The target is a type II toxin-antitoxin system HicB family antitoxin from a Rubrobacteraceae bacterium.

Target sequence: MANYKYRVEIAYSEQDEGYIARVPELGCSAWGESVEEAAREVQDSIEAHLQALRKLGRPIPDPHVVTSA

Starting antibody Fv, numbered sequentially along each chain: VH: QVQLVQSGAEVKKPGASVKVSCRASGYFLILHYVHWVRQAPGQGLEWMGWSYPPSGRTNYTQKFQGRVTLTTDTSINTAYMELSRLRPDDTAVYYCARLLDPGFDSGALDPWGQGTLVTVSS VL: QSVLTQPPSASGSPGQSVTISCTGTSNNNIGGKDVSWYQHHPGKAPKLMIYEDSKRASGVPDRFSGSKSGNTASLTVSGLQAEDEADYYCNSSARKRRVVFGGGTKLTVL

Predicted starting complex, target first:
């Protein structure tokens, strides 16, 4: 099980009548009928993006980390 | 430089199957939804379905459910559309298209493949 | 699946403007949906012209413009040129990341 630290944004889409999960740092997204399904689908997209970057020998983007105040 | 290149024209008999390939270059196919659209002679564009390569999920119109299968082989950056139990009215040009990164929007289809003519005749 | 209605043909002389309409049905109102437009020359791949109702795709001349009001989207081609002669399709989103196309409009440049 991969444990990624990328930000995942999930919102309801009126046009798709379901949820869109988006990962801004990687530029990927996925649709699901529920928040849970969208989150699961986008994990597959995260893994696909990381595999593509490794295949190209390109740097893996650092996650946008939250800093304590 | 981003393009989709499809396999060549096919002539099939009724009852057969056809498998059209769609090879991506300039981007990784696994990163984007792939849509399939056809155009019968003298007709407009008809959407058939999409595949989502990262998970393998698919979505088809009711008309094609049970006859179409959309797959991908990410090792060779290629998507496939297989249509079974062909009829003469399946004669059409078949297109693949990439769903350009929609974010939270619906996105748009860009680019499209050049099309593959499938002729079904006895 | 929902049908988008387009006029089957449109025409204009070089230098004129032509507007092609795309209307949703009562069962598929497009007012809350993104509309895109595709240009299709016979024998070639369709080409994205307009997305998100009014945004031009890269490399598309500014004489192509899109708009939407209520349940009707419009593509306007100003300063008509011979190469604009093609079929034009509107497209809207549908649920579950599906899409639907209009019936197409054959634009003739006289």
């Amino acid at each position: 099980m991969a444990n990624y630290k990328y930000r995942v944004e999930i919102a309801y889409s009126e046009q798709d009548e379901g949820y869109i999960a988006r990962v801004p740092e990687l530029g990927c997204s996925a649709w699901g009928e529920s928040v849970e399904e969208a989150a699961r689908e986008v994990q597959d997209s995260i893994e696909a993006h990381l595999q593509a970057l490794r295949k190209l020998g390109r740097p893996i983007p650092d996650p946008h980390v939250v800093t304590s105040a | 430089q981003v393009q989709l290149v499809q396999s060549g024209a096919e002539v099939k008999k009724p009852g057969a199957s056809v498998k059209v390939s769609c090879r991506a270059s300039g981007y990784f196919l696994i990163l984007h939804y792939v849509h399939w659209v056809r155009q019968a002679p003298g007709q407009g564009l008809e959407w058939m379905g999409w595949s989502y390569p990262p998970s393998g999920r698919t979505n088809y119109t009711q008309k094609f459910q049970g006859r179409v299968t959309l797959t991908t082989d990410t090792s060779i950056n290629t998507a496939y559309m297989e249509l079974s139990r062909l009829r003469p009215d399946d004669t059409a040009v078949y297109y693949c298209a990439r769903l350009l990164d929609p974010g939270f929007d619906s996105g748009a289809l860009d680019p499209w493949g050049q099309g593959t003519l499938v002729t079904v005749s006895s | 699946q929902s049908v988008l209605t387009q006029p089957p043909s449109a025409s204009g002389s070089p230098g004129q403007s032509v507007t092609i309409s795309c209307t949703g049905t009562s069962n598929n109102n497009i007012g809350g949906k993104d509309v895109s437009w595709y240009q299709h020359h016979p024998g070639k791949a369709p080409k994205l012209m307009i997305y998100e109702d009014s945004k031009r795709a890269s490399g598309v001349p500014d004489r192509f413009s899109g708009s939407k009001s209520g349940n009707t989207a419009s593509l306007t081609v100003s300063g008509l040129q011979a190469e604009d002669e093609a079929d034009y399709y509107c497209n809207s989103s549908a649920r579950k990341r599906r899409v639907v196309f209009g019936g197409g409009t054959k634009l003739t440049v006289l």

All structures and effects of sequence changes come from computational prediction, not measurement.

## Design 1: heavy-chain 33

Heavy-chain Y33S ranks worse than its parent, the starting antibody. Tyrosine hydrogen-bonds to the backbone of target W31, whereas serine makes no lasting contact. Heavy-chain Y52 and F104 also lose packing, so the ring may help position the surrounding interface.

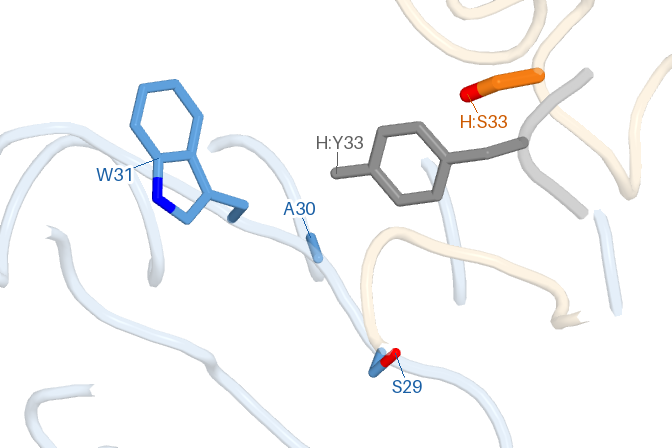
Heavy-chain Y33S, with the old side chain in gray, the new one in orange and target S29, A30 and W31 in blue. Each close-up shows one of several predicted models, with close polar atoms joined by dashes; only those that persist from model to model count as bonds in the text.

## Design 2: heavy-chain 31, light-chain 97

Heavy-chain L31F with light-chain R97K weakens the modelled interaction. Lysine keeps the salt bridge to target D16 but loses arginine's contacts with target I20, S29 and W31. The phenylalanine sits farther along the target helix, against H49, L53 and L56, and the antibody shifts. Either change could be responsible.

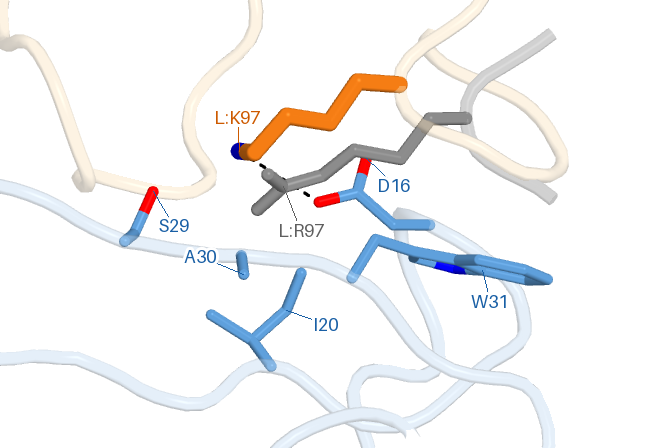
Light-chain R97K with target D16, I20, S29 and W31.

## Design 3: heavy-chain 101

Heavy-chain D101G is expected to reduce affinity. The aspartate only grazes target G27 and S29, yet without it heavy-chain F104 loses its packing against target E9 and A11. Glycine may let CDR-H3 adopt a less suitable shape.

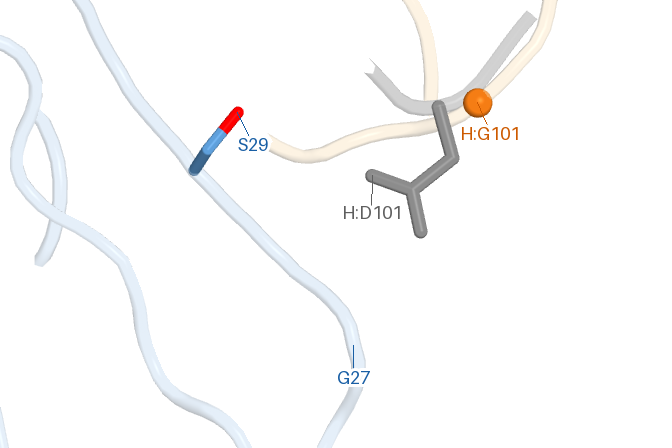
Heavy-chain D101G near target G27 and S29.

## Design 4: heavy-chain 33 and 106

Heavy-chain Y33A/S106Q ranks worse. Neither new residue holds onto the target, the tyrosine's hydrogen bond disappears, and heavy-chain F104 trades target E9 and A11 for S29, A30 and W31. The resemblance to design 1 suggests the missing tyrosine is at least part of the cause.

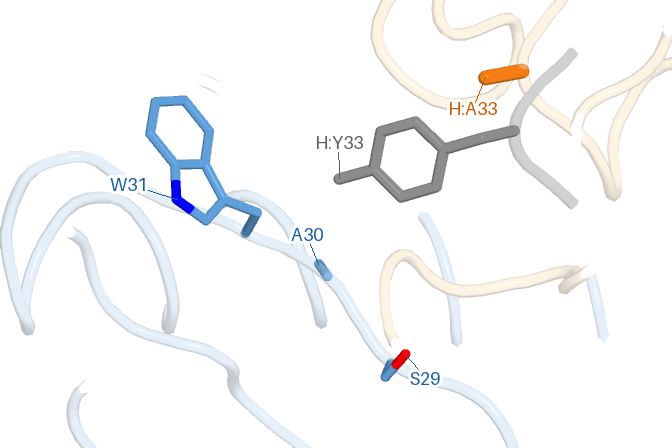
Heavy-chain Y33A beside target S29, A30 and W31.

## Design 5: light-chain 34 and 97

With light-chain D34Y/R97D, the modelled interaction gets far weaker. In the parent, light-chain D34 hydrogen-bonds to target Q15, and light-chain R97 pairs with target D16. The variant cannot be placed reliably, so its contacts are unknown, though repulsion between the new aspartate and target D16 is plausible.

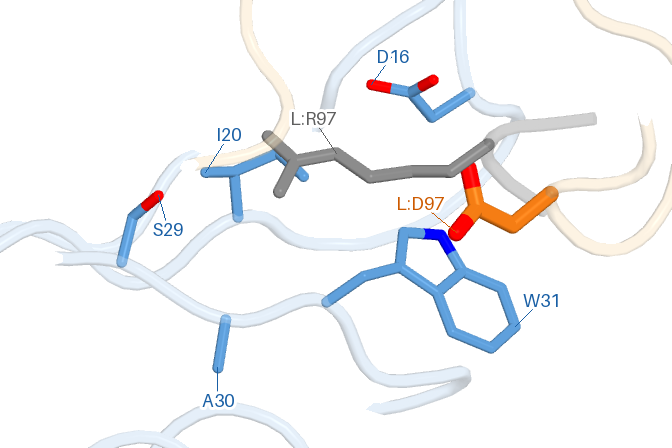
Light-chain R97D with target D16, I20, S29 and W31.

## Design 6: heavy-chain 107

Heavy-chain G107Y ranks better and becomes the parent. Where glycine offered no contact, tyrosine reaches from CDR-H3 to lie against target Q15 and hydrogen-bond to target D16. Heavy-chain G103 and D105 also engage target R22. These gains apparently outweigh losses elsewhere, including the hydrogen bond from heavy-chain Y33.

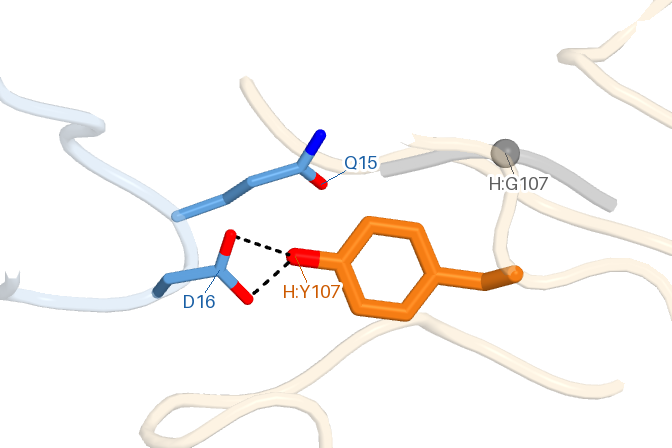
Heavy-chain G107Y beside target Q15 and D16.

## Design 7: heavy-chain 52, light-chain 95

Heavy-chain Y52F with light-chain R95A is expected to enhance affinity, and both changes carry forward. Phenylalanine gives up a hydrogen bond to the target S29 backbone and rests on target A30, while heavy-chain Y33 recovers its own bond. Alanine retains arginine's backbone bond to target Q15 and contact with target E17, suggesting the long side chain is dispensable. The two contributions cannot be separated.

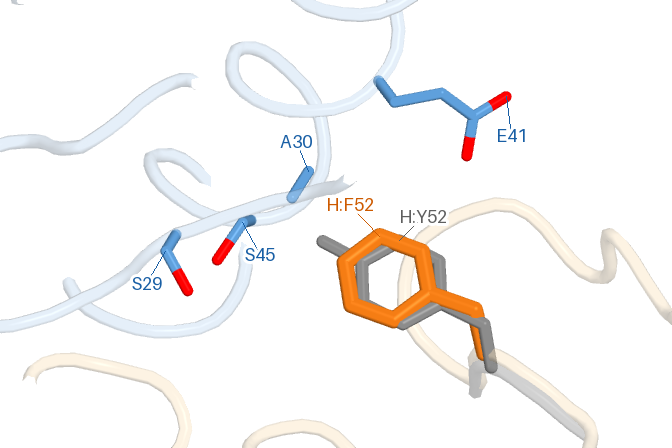
Heavy-chain Y52F among target S29, A30, E41 and S45.

## Design 8: heavy-chain 105, light-chain 93

Heavy-chain D105G with light-chain S93Y ranks about level with the parent, which stays. Neither aspartate nor glycine has a steady partner here. Tyrosine loses serine's hydrogen bond to target Q15, and two CDR-L3 backbone bonds go too. New packing of light-chain K33 against target Q15 may partly compensate.

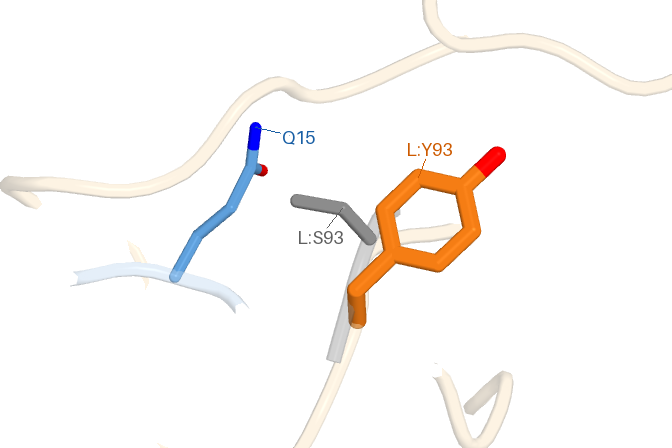
Light-chain S93Y near target Q15.

## Design 9: light-chain 32 and 33

Light-chain G32N/K33M leaves the modelled interaction essentially unchanged and is not kept. Asparagine stays peripheral, while methionine settles against target Q15. Heavy-chain F104 gains packing as well, but three hydrogen bonds are lost, perhaps making an even trade.

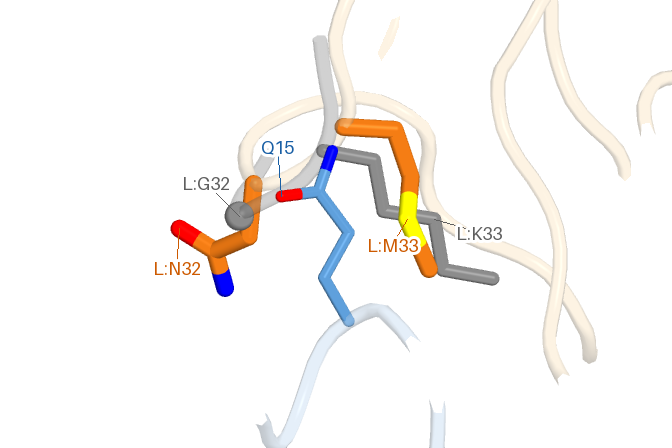
Light-chain G32N/K33M near target Q15.

## Design 10: light-chain 32

Light-chain G32D is expected to have little effect on affinity, so the parent stands. Like glycine, aspartate only skims target Q15, which fits a tolerant position at the rim.

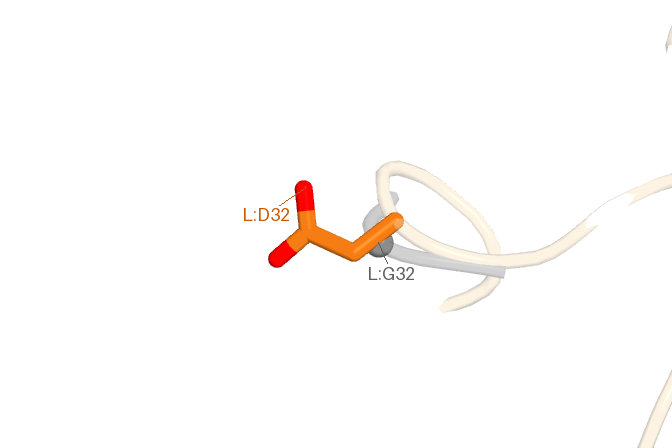
Light-chain G32D, with no target residue close enough to show.

## Design 11: light-chain 33 and 93

Light-chain K33I/S93Y ranks worse. Both new side chains touch target Q15, but that glutamine loses hydrogen bonds to light-chain residues 34, 93 and 95. Added bulk may be a poor substitute for these polar contacts. The same tyrosine is tolerated in design 8, which points to the isoleucine or the combination.

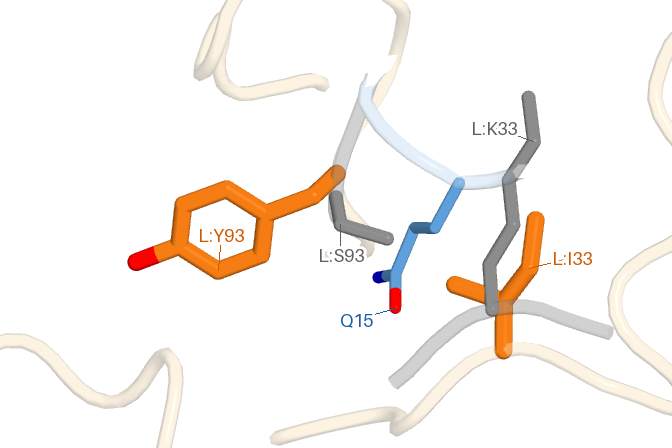
Light-chain K33I/S93Y beside target Q15.

## Design 12: heavy-chain 107, light-chain 95

Heavy-chain Y107Q with light-chain A95V ranks about the same and is set aside. Glutamine loses most of tyrosine's hold on target Q15 and D16. Valine lacks alanine's backbone bond to target Q15 but lies against target D16 and E17, so one change may mask the other.

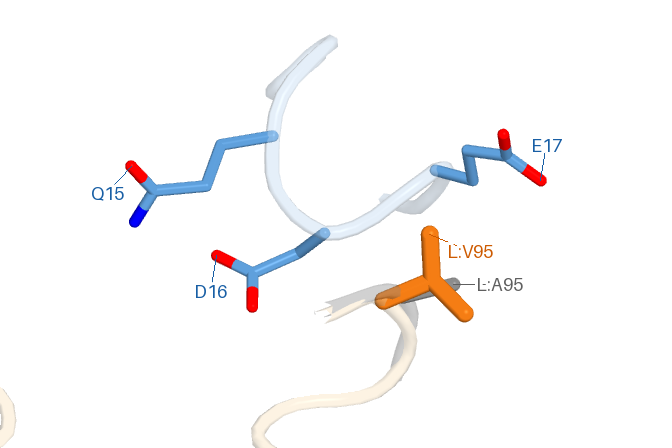
Light-chain A95V alongside target Q15, D16 and E17.

## Design 13: heavy-chain 52 and 54

Heavy-chain F52L/P54S is expected to reduce affinity sharply. In the parent, phenylalanine covers target A30, and proline fits against the target helix at D44, S45 and A48. Both replacements make only glancing contact. This surface probably favors the two rings, with proline perhaps also stiffening CDR-H2, but neither change is tested alone.

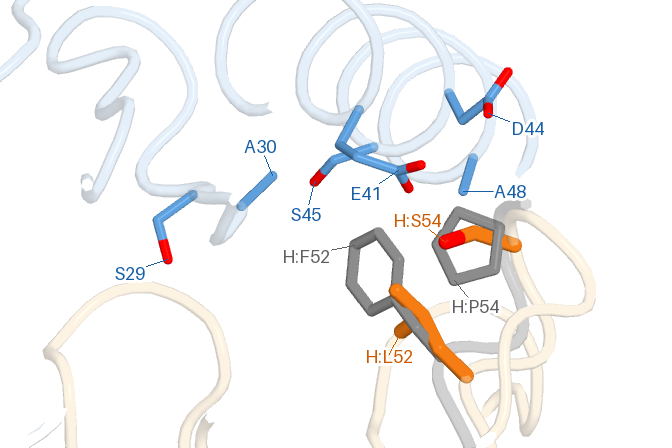
Heavy-chain F52L/P54S with target A30, E41, D44, S45 and A48.

## Design 14: light-chain 94

Light-chain A94G hardly alters the modelled interaction and is not adopted. Both residues merely brush target Q15 and D16. Neighboring light-chain A95 loses its backbone bond to target Q15 at no evident cost.

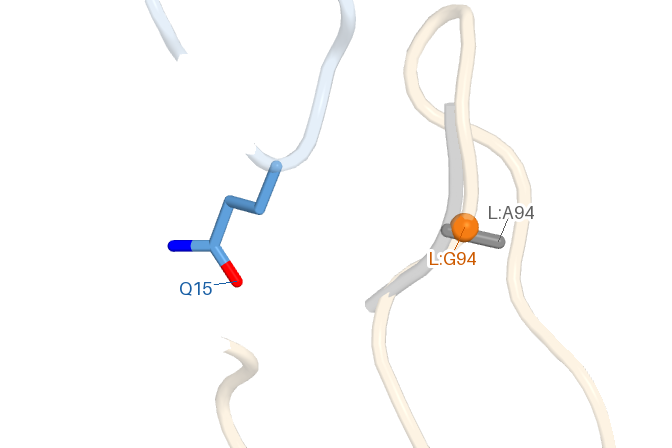
Light-chain A94G near target Q15.

## Design 15: light-chain 96 and 97

Light-chain K96Y/R97W makes the modelled interaction weaker. The aromatics cover much the same surface, including target W31, but the salt bridges from lysine to target E33 and arginine to target D16 vanish. These acids seem to need complementary charge as well as packing.

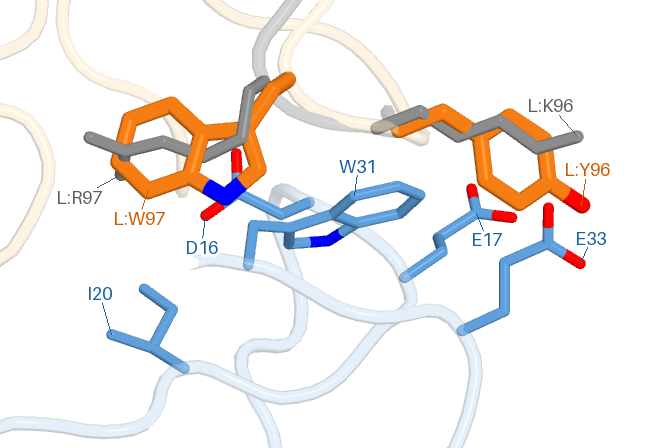
Light-chain K96Y/R97W with target D16, I20, W31 and E33.

## Design 16: heavy-chain 101, light-chain 93

Heavy-chain D101V with light-chain S93F ranks better, giving a new parent. Direct contacts explain little: valine just reaches target S29, and phenylalanine forfeits serine's hydrogen bond to target Q15. The benefit may be indirect, since heavy-chain F104 gains packing along target A11, Y12 and S13, although other contacts lapse. Neither change can be credited alone.

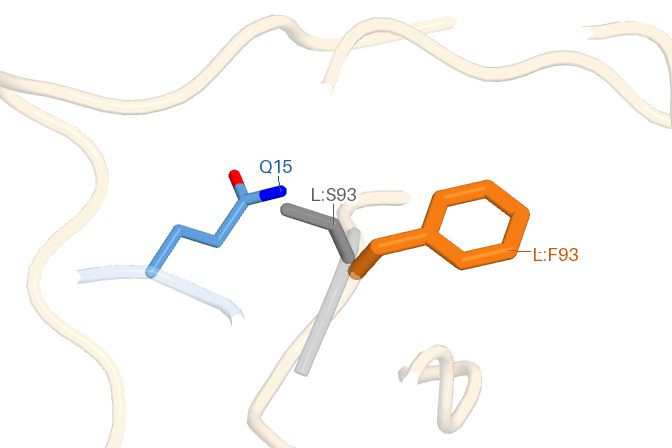
Light-chain S93F near target Q15.

## Design 17: heavy-chain 28

Heavy-chain F28S ranks about even, and the parent is retained. Phenylalanine lies across target A52, K55 and L56, while serine scarcely reaches the first of these. Despite its extent, this helix contact seems to add little.

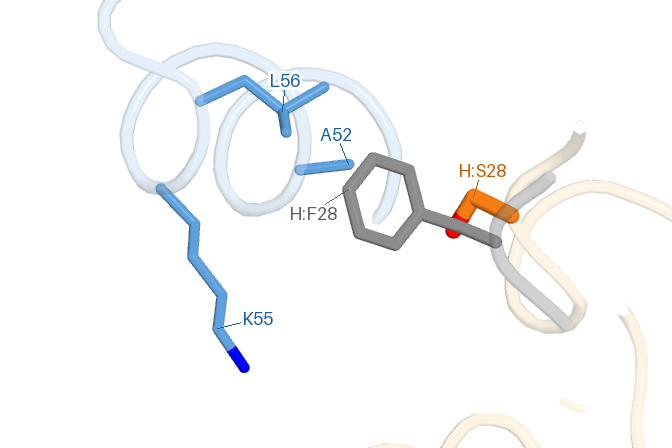
Heavy-chain F28S beside target A52, K55 and L56.

## Design 18: heavy-chain 33 and 52

Heavy-chain Y33R/F52Y ranks far worse. Arginine finds no stable partner, and the bond to the target W31 backbone is lost. The restored tyrosine hydrogen-bonds to target S29 and S45, but heavy-chain L31 and P54 lose some helix packing. Earlier designs make both changes plausible contributors.

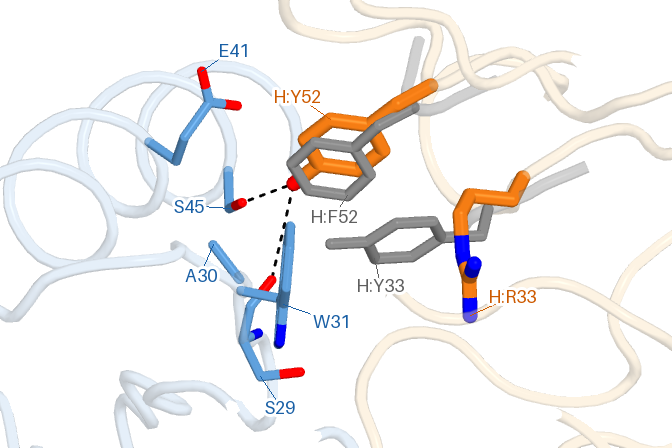
Heavy-chain Y33R/F52Y with target S29, A30, W31 and S45.

## The resulting antibody

Design 16 is the best overall and ranks far better than the start, with a confidently predicted interface. It carries heavy-chain Y52F/D101V/G107Y and light-chain S93F/R95A.

Final sequence: VH: QVQLVQSGAEVKKPGASVKVSCRASGYFLILHYVHWVRQAPGQGLEWMGWSFPPSGRTNYTQKFQGRVTLTTDTSINTAYMELSRLRPDDTAVYYCARLLVPGFDSYALDPWGQGTLVTVSS VL: QSVLTQPPSASGSPGQSVTISCTGTSNNNIGGKDVSWYQHHPGKAPKLMIYEDSKRASGVPDRFSGSKSGNTASLTVSGLQAEDEADYYCNSFAAKRRVVFGGGTKLTVL

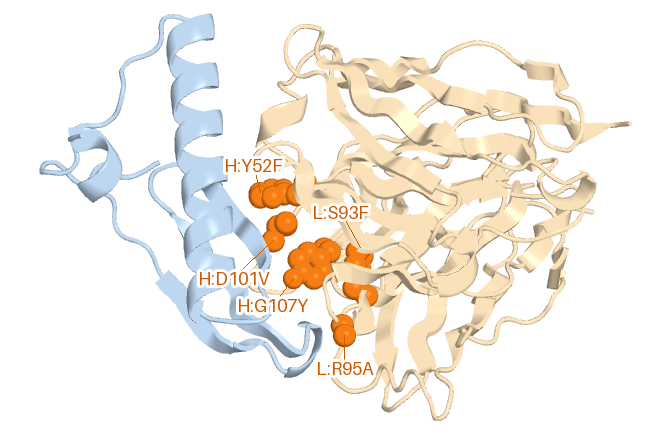
The final complex, with the target pale blue, the antibody pale orange and the changed side chains as orange spheres.

## What this target wants

Against the target's S29–W31 strand and adjacent helix, the predictions favor tyrosine at heavy-chain 33, phenylalanine at 52 and proline at 54. Every design replacing heavy-chain Y33 ranks worse, although others lose its hydrogen bond without penalty, so the ring itself probably matters. Heavy-chain S55 and R57 add polar contacts to the helix's acids but are untested.

Around target D16 and E33, the predictions favor positive charge, with lysine at light-chain 96 and arginine at 97, though this evidence comes from paired changes. Tyrosine at heavy-chain 107, also reaching target D16, is the only gain traced to a single change. Heavy-chain V101 and light-chain F93 are favored together, possibly because they help seat heavy-chain F104 on target A11–S13.

Heavy-chain 28 and light-chain 32, 94 and 95 appear tolerant. The changes to avoid are small or basic residues at heavy-chain 33, glycine at heavy-chain 101, losing both rings at heavy-chain 52 and 54, and removing or reversing the positive charge at light-chain 96 and 97.